Scientist: Which surface does the minibinder cover on this YbhB/YbcL family Raf kinase inhibitor-like protein from Bacillota?

The target is MTRAETITVTSPAFEAGGPIPVQYTGKEEDISPPLHLSDVSDHGVSLVVIMDDASHPLFKNFNHWVMWNIPPGEQIPENITHGATVSTPDGAVQGMGYGQNRYKGPNPPAFMREAHHYIFHVYVLDCMLELAPHSRKKNVLEAMDGHIIQYGSVTGLWSNAYLK

The starting binder is MILNIYTKGDEIIVEVEINGKILDAIIPREELSEKKIVGKKIVDEDTGEEFEVRIMKHKDYYYAALKDLSDGEPISSRAFKIVE

Structure prediction before any mutation:
């Protein structure tokens, strides 16, 4: 088993372990938050982003977003356009996260008050992936097995209690 | 993707969109009172693909989730309450 080195993942939009701002949730615009990366290896060929609800009671790590073939770099911009093929980041593909080719943020119904942990996983790969746009997280995990050279994550929280 | 969840008589209807088609999973309310987790298989007759709608009681409400049986991955989820 190959040991992956770490990268540091942060977001300028929220503190690690802190509330995700409402514009990145289904309560408002539901746009993807920006991510900042440090210590990305010069040997990285592509990035994968996977965002999961780690607090879902039925399914561990319920997937909300999957994107692969992201050019390696220090930033992933906010508000990735909907659809499988995206122009920014150039060459990236969004798979079927929450049933659609797009980021789908937190959106619990009003009666739910408990906070959920949403983990943004970032993987640095030594290759590009050849996957169809209808691919889901499991397909991406299988395809990148053996190719991960670095990993990092950042967690944000959402609860409807954060609404005014 | 789960589009809607509602009750009709003694049934819970979970409306889902799969491959551009709208399908219903129909779950008797009494199964939910008797079991912690109830599942209903649905099939896309055009492709033969199989899915499952699961409903689980959690605290004072329910979670419904749509799962693709080919790879075991959840596709969509929604919390809901049943009006007494």
């Amino acid at each position: 088993m190959t040991r992956a080195e770490t990268i540091t993942v942060t977001s300028p939009a929220f503190e690690a372990g802190g509330p995700i701002p409402v514009q990145y949730t289904g309560k408002e615009e539901d746009i993807s938050p920006p991510l900042h990366l440090s210590d990305v290896s010069d040997h990285g060929v592509s990035l994968v982003v996977i965002m999961d609800d780690a607090s879902h009671p039925l399914f561990k790590n319920f997937n909300h977003w999957v994107m692969w073939n992201i050019p390696p770099g220090e930033q992933i911009p906010e508000n990735i356009t909907h659809g499988a093929t995206v122009s920014t980041p150039d060459g990236a593909v969004q798979g079927m996260g929450y049933g659609q080719n797009r980021y789908k943020g937190p959106n619990p119904p009003a009666f739910m008050r408990e906070a959920h942990h949403y983990i943004f996983h970032v993987y640095v790969l030594d290759c590009m992936l050849e996957l169809a746009p209808h691919s889901r997280k499991k397909n991406v995990l299988e395809a990148m097995d053996g190719h991960i050279i670095q990993y990092g994550s950042v967690t944000g929280l959402w609860s409807n209690a954060y609404l005014k | 993707m789960i589009l809607n969840i509602y009750t009709k008589g003694d049934e819970i209807i979970v409306e889902v969109e799969i491959n551009g088609k709208i399908l219903d999973a129909i779950i008797p309310r009494e199964e939910l009172s008797e079991k912690k987790i109830v599942g209903k298989k649905i099939v896309d007759e055009d492709t033969g693909e199989e899915f499952e709608v699961r409903i689980m009681k959690h605290k004072d409400y329910y979670y419904a989730a749509l799962k693709d049986l080919s790879d075991g991955e959840p596709i969509s989820s929604r919390a809901f309450k049943i009006v007494e």

Colleague: Mostly loops. The binder's strands cover a hydrophobic patch around target Pro57, Leu58, Phe59 and Phe111, with His56 alongside and positively charged Arg136 and Lys138 at one edge. Every structure and outcome here is computed, not measured.

Scientist: What do Met56 to Ile and Ala65 to Leu do, on neighboring binder strands?

Colleague: The modelled interface improves, making this variant the incumbent. Leu65 reaches target Phe62 as well as Phe59, while Ile56 keeps target Leu58 but loses Pro57. Extra hydrophobic contact may help, though neither edit is tested alone.

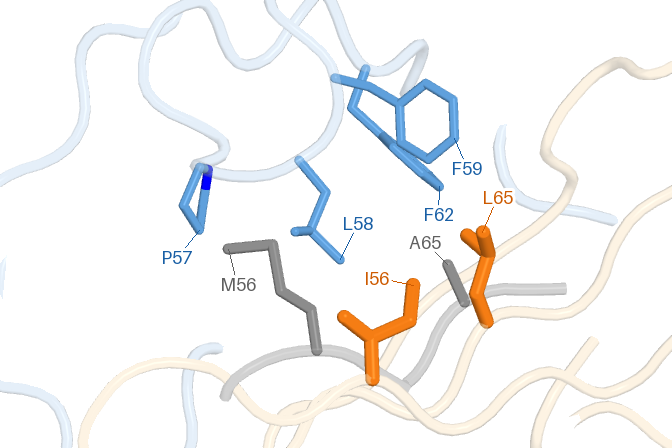
Ala65 to Leu and Met56 to Ile near target Pro57, Leu58, Phe59 and Phe62, with old side chains gray, new ones orange and target residues blue. Throughout, dashed lines are the polar contacts of just the one model drawn; the text counts only contacts that most of the models share.

Scientist: And adding Tyr63 to Met with Lys67 to Arg?

Colleague: Again the modelled interface improves, and both carry forward. Met63 retains only target Leu58, where tyrosine also touched His56 and Pro57. Neither side chain at binder position 67 makes a lasting contact here, so the contacts don't explain the gain.

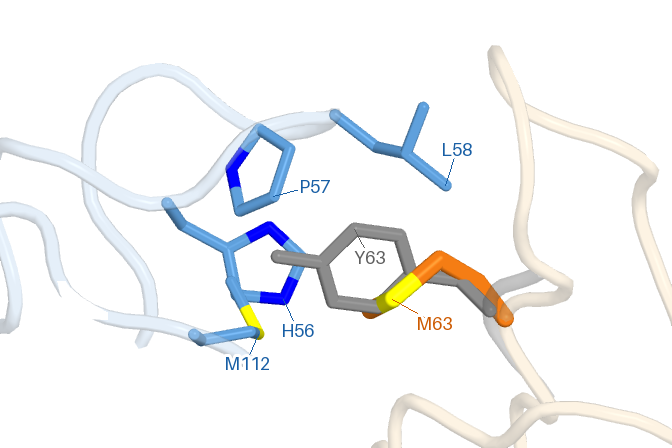
Tyr63 to Met beside target His56, Pro57, Leu58 and Met112.

Scientist: What about Asp71 to Trp, in a loop, with Ser77 to His?

Colleague: The modelled interface deteriorates sharply, so the incumbent stays. Trp71 rests against target Lys138 but gives up the salt bridge to Arg136, a plausible cost. His77 preserves serine's hydrogen bonds to target His56 and Tyr98.

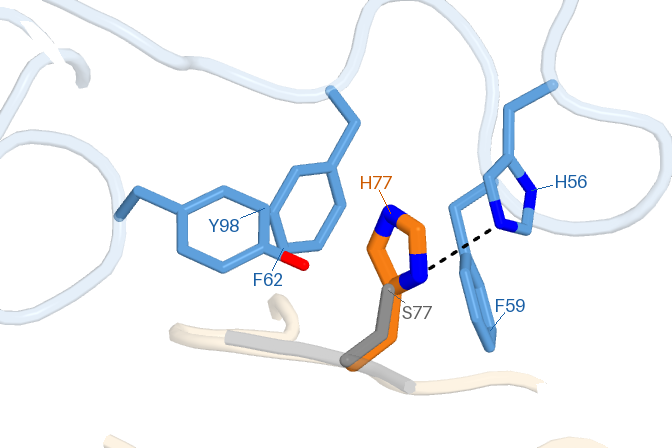
Ser77 to His among target His56, Phe59, Phe62 and Tyr98.

Scientist: How do Leu65 to Lys and Phe80 to Asn fare?

Colleague: They bring a large deterioration, with no reliable placement of the binder. Leu65 lay against target Phe59 and Phe62, where a charge would probably be hard to bury. Phe80 only grazed target Phe111, but might support the binder's fold.

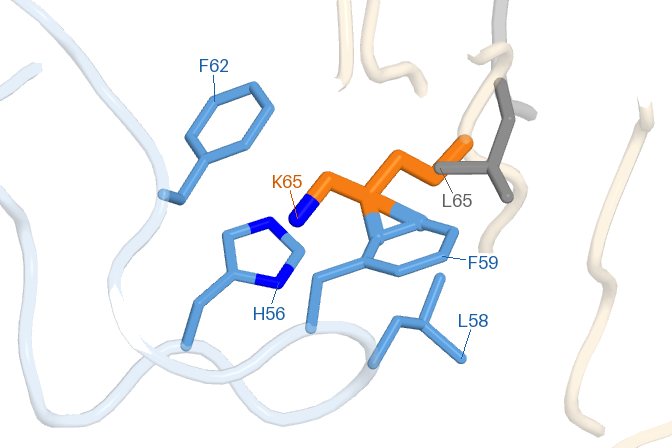
Leu65 to Lys with target His56, Leu58, Phe59 and Phe62.

Scientist: Suppose we take Glu73 to Asp and Ala79 to Gly, on one strand.

Colleague: The modelled interface deteriorates. Asp73 gains a salt bridge to target Arg136, but glycine lacks the methyl group that sat against target Pro109 and Phe111. Glycine also tends to loosen strands, which may contribute.

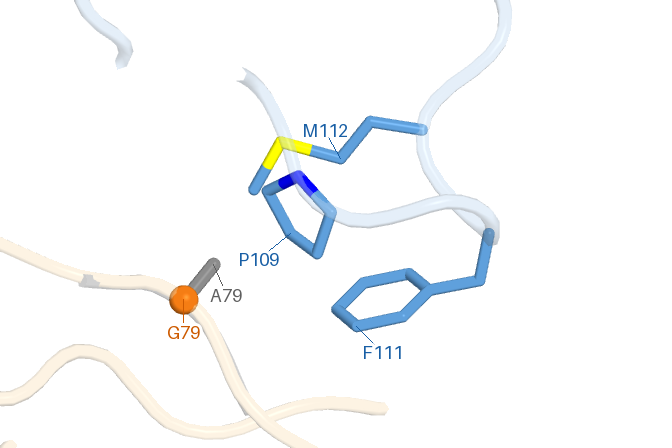
Ala79 to Gly near target Pro109, Phe111 and Met112.

Scientist: And Glu17 to Asp, Glu73 to Ala and Ile75 to Glu?

Colleague: Together they make the modelled interface deteriorate greatly. Asp17 loses the hydrogen bond to target Gln100, and Ala73 loses target Lys138. Glu75 gains a salt bridge to target Arg136 and a backbone hydrogen bond to Gly99, so new bonds alone don't ensure progress.

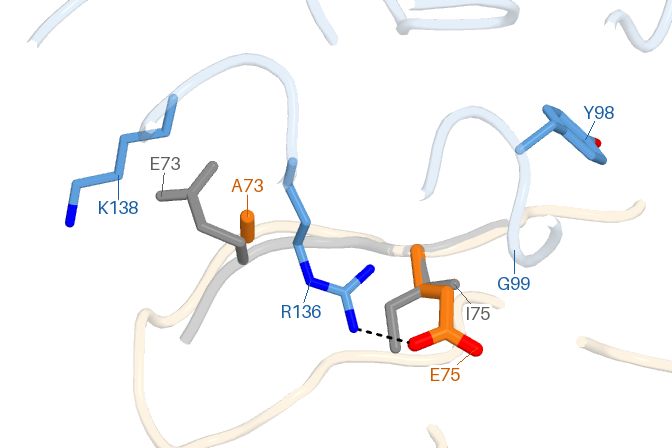
Ile75 to Glu and Glu73 to Ala with target Tyr98, Gly99, Arg136 and Lys138.

Scientist: What follows from Glu17 to Gln, Met63 to Leu and Lys81 to Arg?

Colleague: The modelled interface is essentially unchanged, and the incumbent stands. Gln17 still hydrogen-bonds to target Gln100, Arg81 still lies on target Phe111, and Leu63 adds target Pro57 to Leu58. Similar chemistry seems to do similar work.

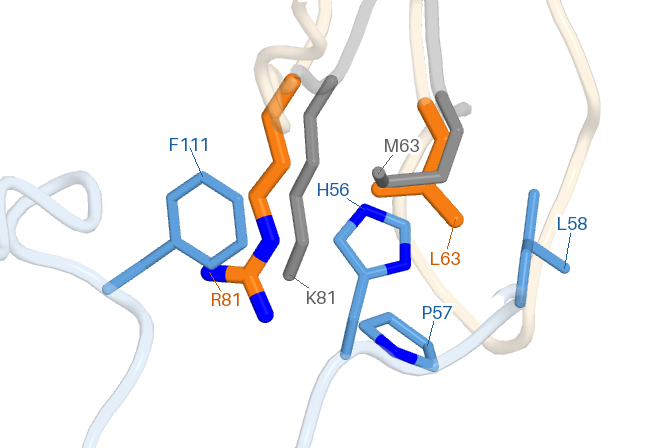
Met63 to Leu and Lys81 to Arg with target His56, Pro57, Leu58 and Phe111.

Scientist: What about Asp71 to Glu with Glu73 to Asp?

Colleague: That variant's modelled interface deteriorates. Glu71 keeps the salt bridge to target Arg136, but the shorter Asp73 hardly reaches Lys138. Every variant shortening Glu73 has lost ground, suggesting that length matters, although other edits always accompany it.

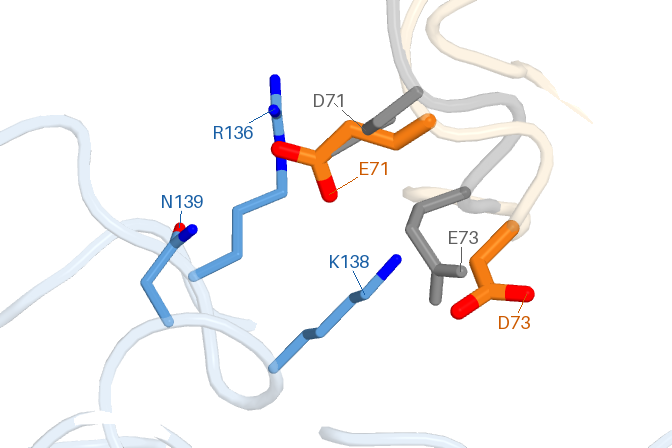
Asp71 to Glu and Glu73 to Asp near target Arg136, Lys138 and Asn139.

Scientist: And Met63 to Tyr, Leu65 to Ala and Ser77 to Asp?

Colleague: Here the modelled interface improves, giving a new incumbent. The binder shifts, and Tyr63 hydrogen-bonds to target His56 while touching Pro57, Leu58, Pro109, Phe111 and Met112. Ala65 sits on target Leu58 and Phe59, and Asp77 hydrogen-bonds to target His56 and Tyr98. Binder Ile37 and Arg54 gain target Leu58, while contacts with Gln100 disappear. Two edits restore starting residues, so their value probably depends on their neighbors and the pose.

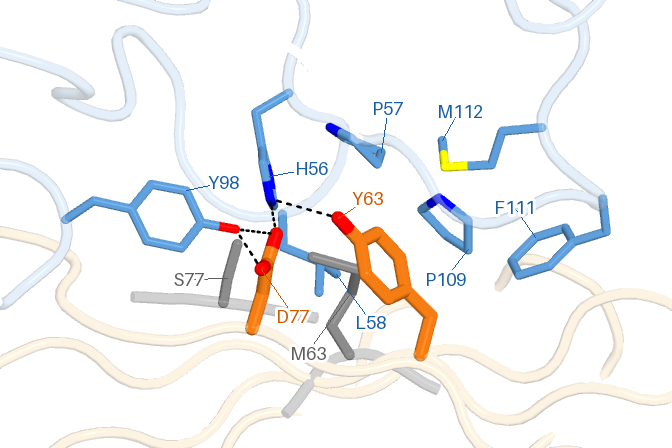
Met63 to Tyr and Ser77 to Asp among target His56, Pro57, Leu58, Tyr98, Pro109, Phe111 and Met112.

Scientist: What happens with Tyr63 to Trp, Ala64 to Lys and Arg67 to Gln?

Colleague: The modelled interface deteriorates steeply. Trp63 reaches target His116 but loses Pro109, Phe111 and the hydrogen bond to His56, so tyrosine's shape and hydroxyl may suit this pose better. Lys64 only brushes target Leu58, and Gln67 keeps target Phe59.

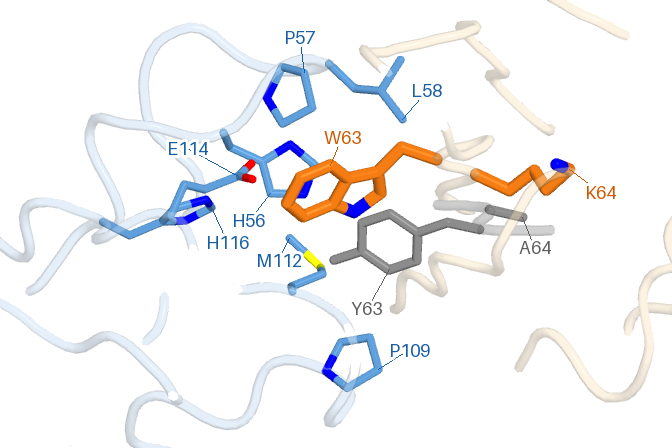
Tyr63 to Trp and Ala64 to Lys with target His56, Pro57, Leu58, Pro109, Met112, Glu114 and His116.

Scientist: How about Val16 to Pro with Tyr61 to Trp?

Colleague: There is a large deterioration in the modelled interface. Trp61 covers target Phe111 as tyrosine did, while binder Ile75 loses target Arg136 and binder Asp77 loses Phe62. Position 16 has no lasting target contact, but proline lacks a backbone hydrogen-bond donor and may disrupt that binder strand.

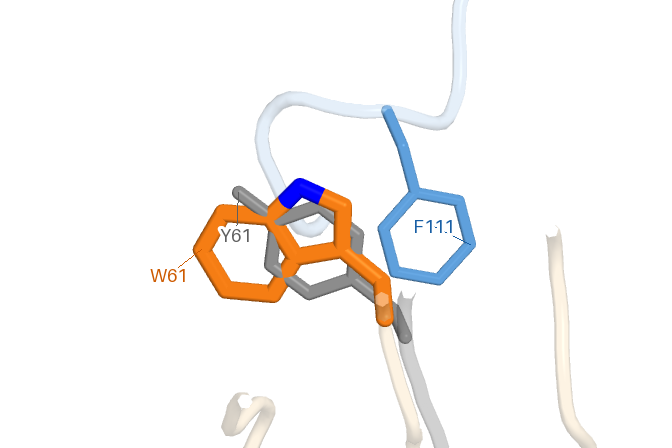
Tyr61 to Trp beside target Phe111.

Scientist: And Arg54 to Tyr, Ile55 to Val and Asp71 to Glu?

Colleague: The modelled interface deteriorates so far that no dependable pose emerges. Arg54 hydrogen-bonded to the backbone of target Leu58 and lay along Leu58 and Phe59, making its loss a suspect. Ile55 scarcely met the target, but Asp71 formed a salt bridge with target Arg136, so blame remains uncertain.

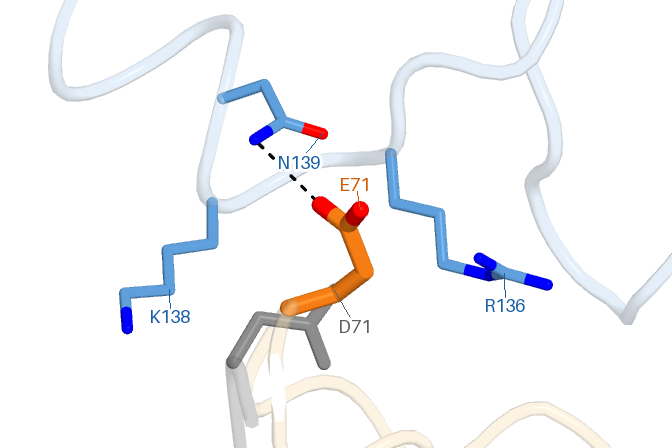
Asp71 to Glu with target Arg136, Lys138 and Asn139.

Scientist: What does Gly39 to Ser do alongside Tyr61 to Trp?

Colleague: The modelled interface improves, and both edits join the incumbent. The broader Trp61 ring touches target Ala110 as well as Phe111. Ser39 has no persistent target contact, though it could steady its strand. Since tryptophan is tolerated here, Pro16 looks the likelier cause of the earlier setback.

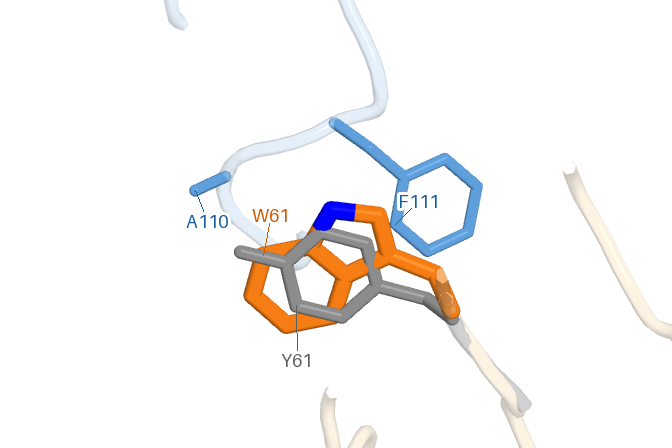
Tyr61 to Trp beside target Ala110 and Phe111.

Scientist: What comes of Arg54 to Glu and Pro74 to Trp?

Colleague: A severe deterioration of the modelled interface. Glu54 cannot donate arginine's hydrogen bond to the target Leu58 backbone and hardly meets Phe59. Trp74 contacts target Phe59 and Phe62, as proline did. Both variants replacing Arg54 fare poorly, which suggests it matters without isolating it.

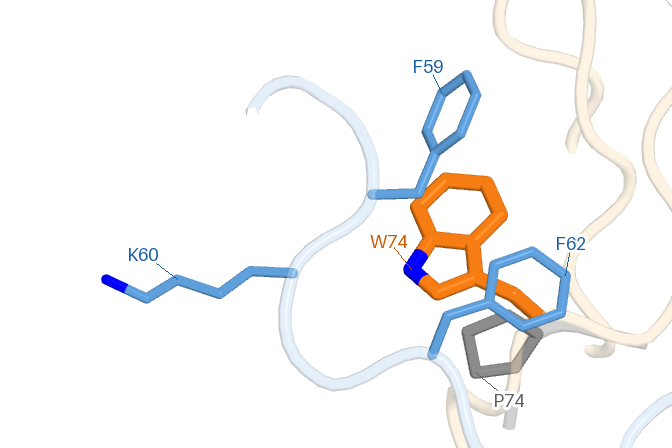
Pro74 to Trp near target Phe59, Lys60 and Phe62.

Scientist: And Ala64 to Gln with Ser76 to Thr?

Colleague: With those, the modelled interface deteriorates. Old and new side chains alike only skim the target, position 64 at Leu58 and position 76 at Phe62. Binder Ile75 loses target Arg136, but otherwise the contacts explain little.

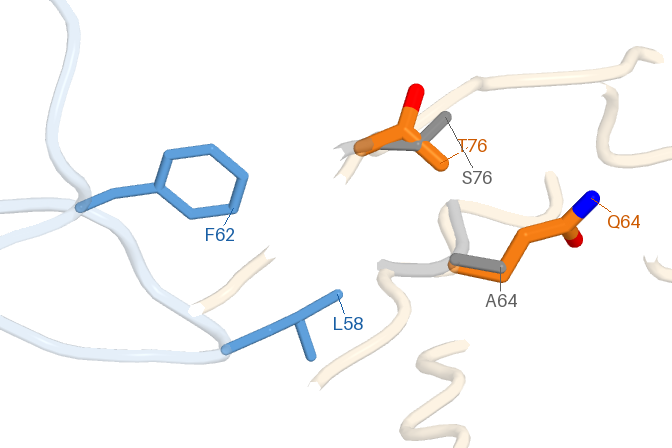
Ser76 to Thr and Ala64 to Gln with target Leu58 and Phe62.

Scientist: What about Ala64 to Glu and Ala65 to Pro?

Colleague: The modelled interface deteriorates drastically, leaving no trustworthy pose. Ala65 sat against target Leu58 and Phe59, and proline could distort this central binder strand. Glu64 may contribute, since every variant enlarging Ala64 loses ground.

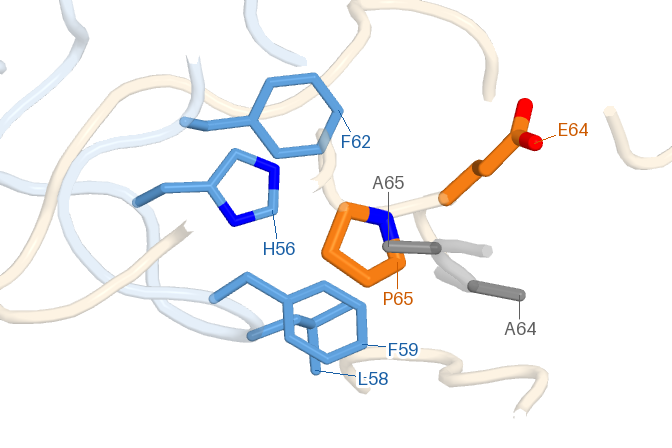
Ala65 to Pro and Ala64 to Glu, overlaid on the earlier design's pose, with target His56, Leu58, Phe59 and Phe62.

Scientist: Which design comes out best overall?

Colleague: The incumbent carrying Gly39 to Ser, Met56 to Ile, Tyr61 to Trp, Lys67 to Arg and Ser77 to Asp. Its modelled interface is confidently predicted and greatly improves on the start.

Its sequence is MILNIYTKGDEIIVEVEINGKILDAIIPREELSEKKIVSKKIVDEDTGEEFEVRIIKHKDWYYAALRDLSDGEPISDRAFKIVE

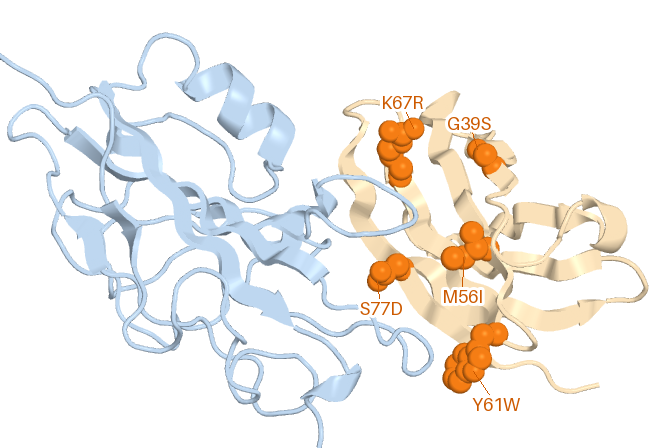
The whole final complex, target pale blue and binder pale orange, with side chains that differ from the start as orange spheres.

Scientist: So what does this target want from a binder?

Colleague: The predictions favor covering target Leu58, Phe59 and Phe62 with nonpolar groups, here from binder Ile37, Ile56, Ala65 and Pro74, with Arg54 hydrogen-bonding to the Leu58 backbone. In this pose they favor binder Tyr63 spanning the two hydrophobic loops, an aromatic at binder position 61 on target Phe111, and Ala79 against target Pro109. Binder Asp77 supplies hydrogen bonds to target His56 and Tyr98, while acidic binder Asp68, Asp71 and Glu73 meet target Arg136 and Lys138.

With the caution that edits always come in groups, the predictions disfavor new prolines in the binder's strands, a charge at its position 65, enlarging its Ala64, shortening its Glu73, and replacing its Arg54 or Asp71.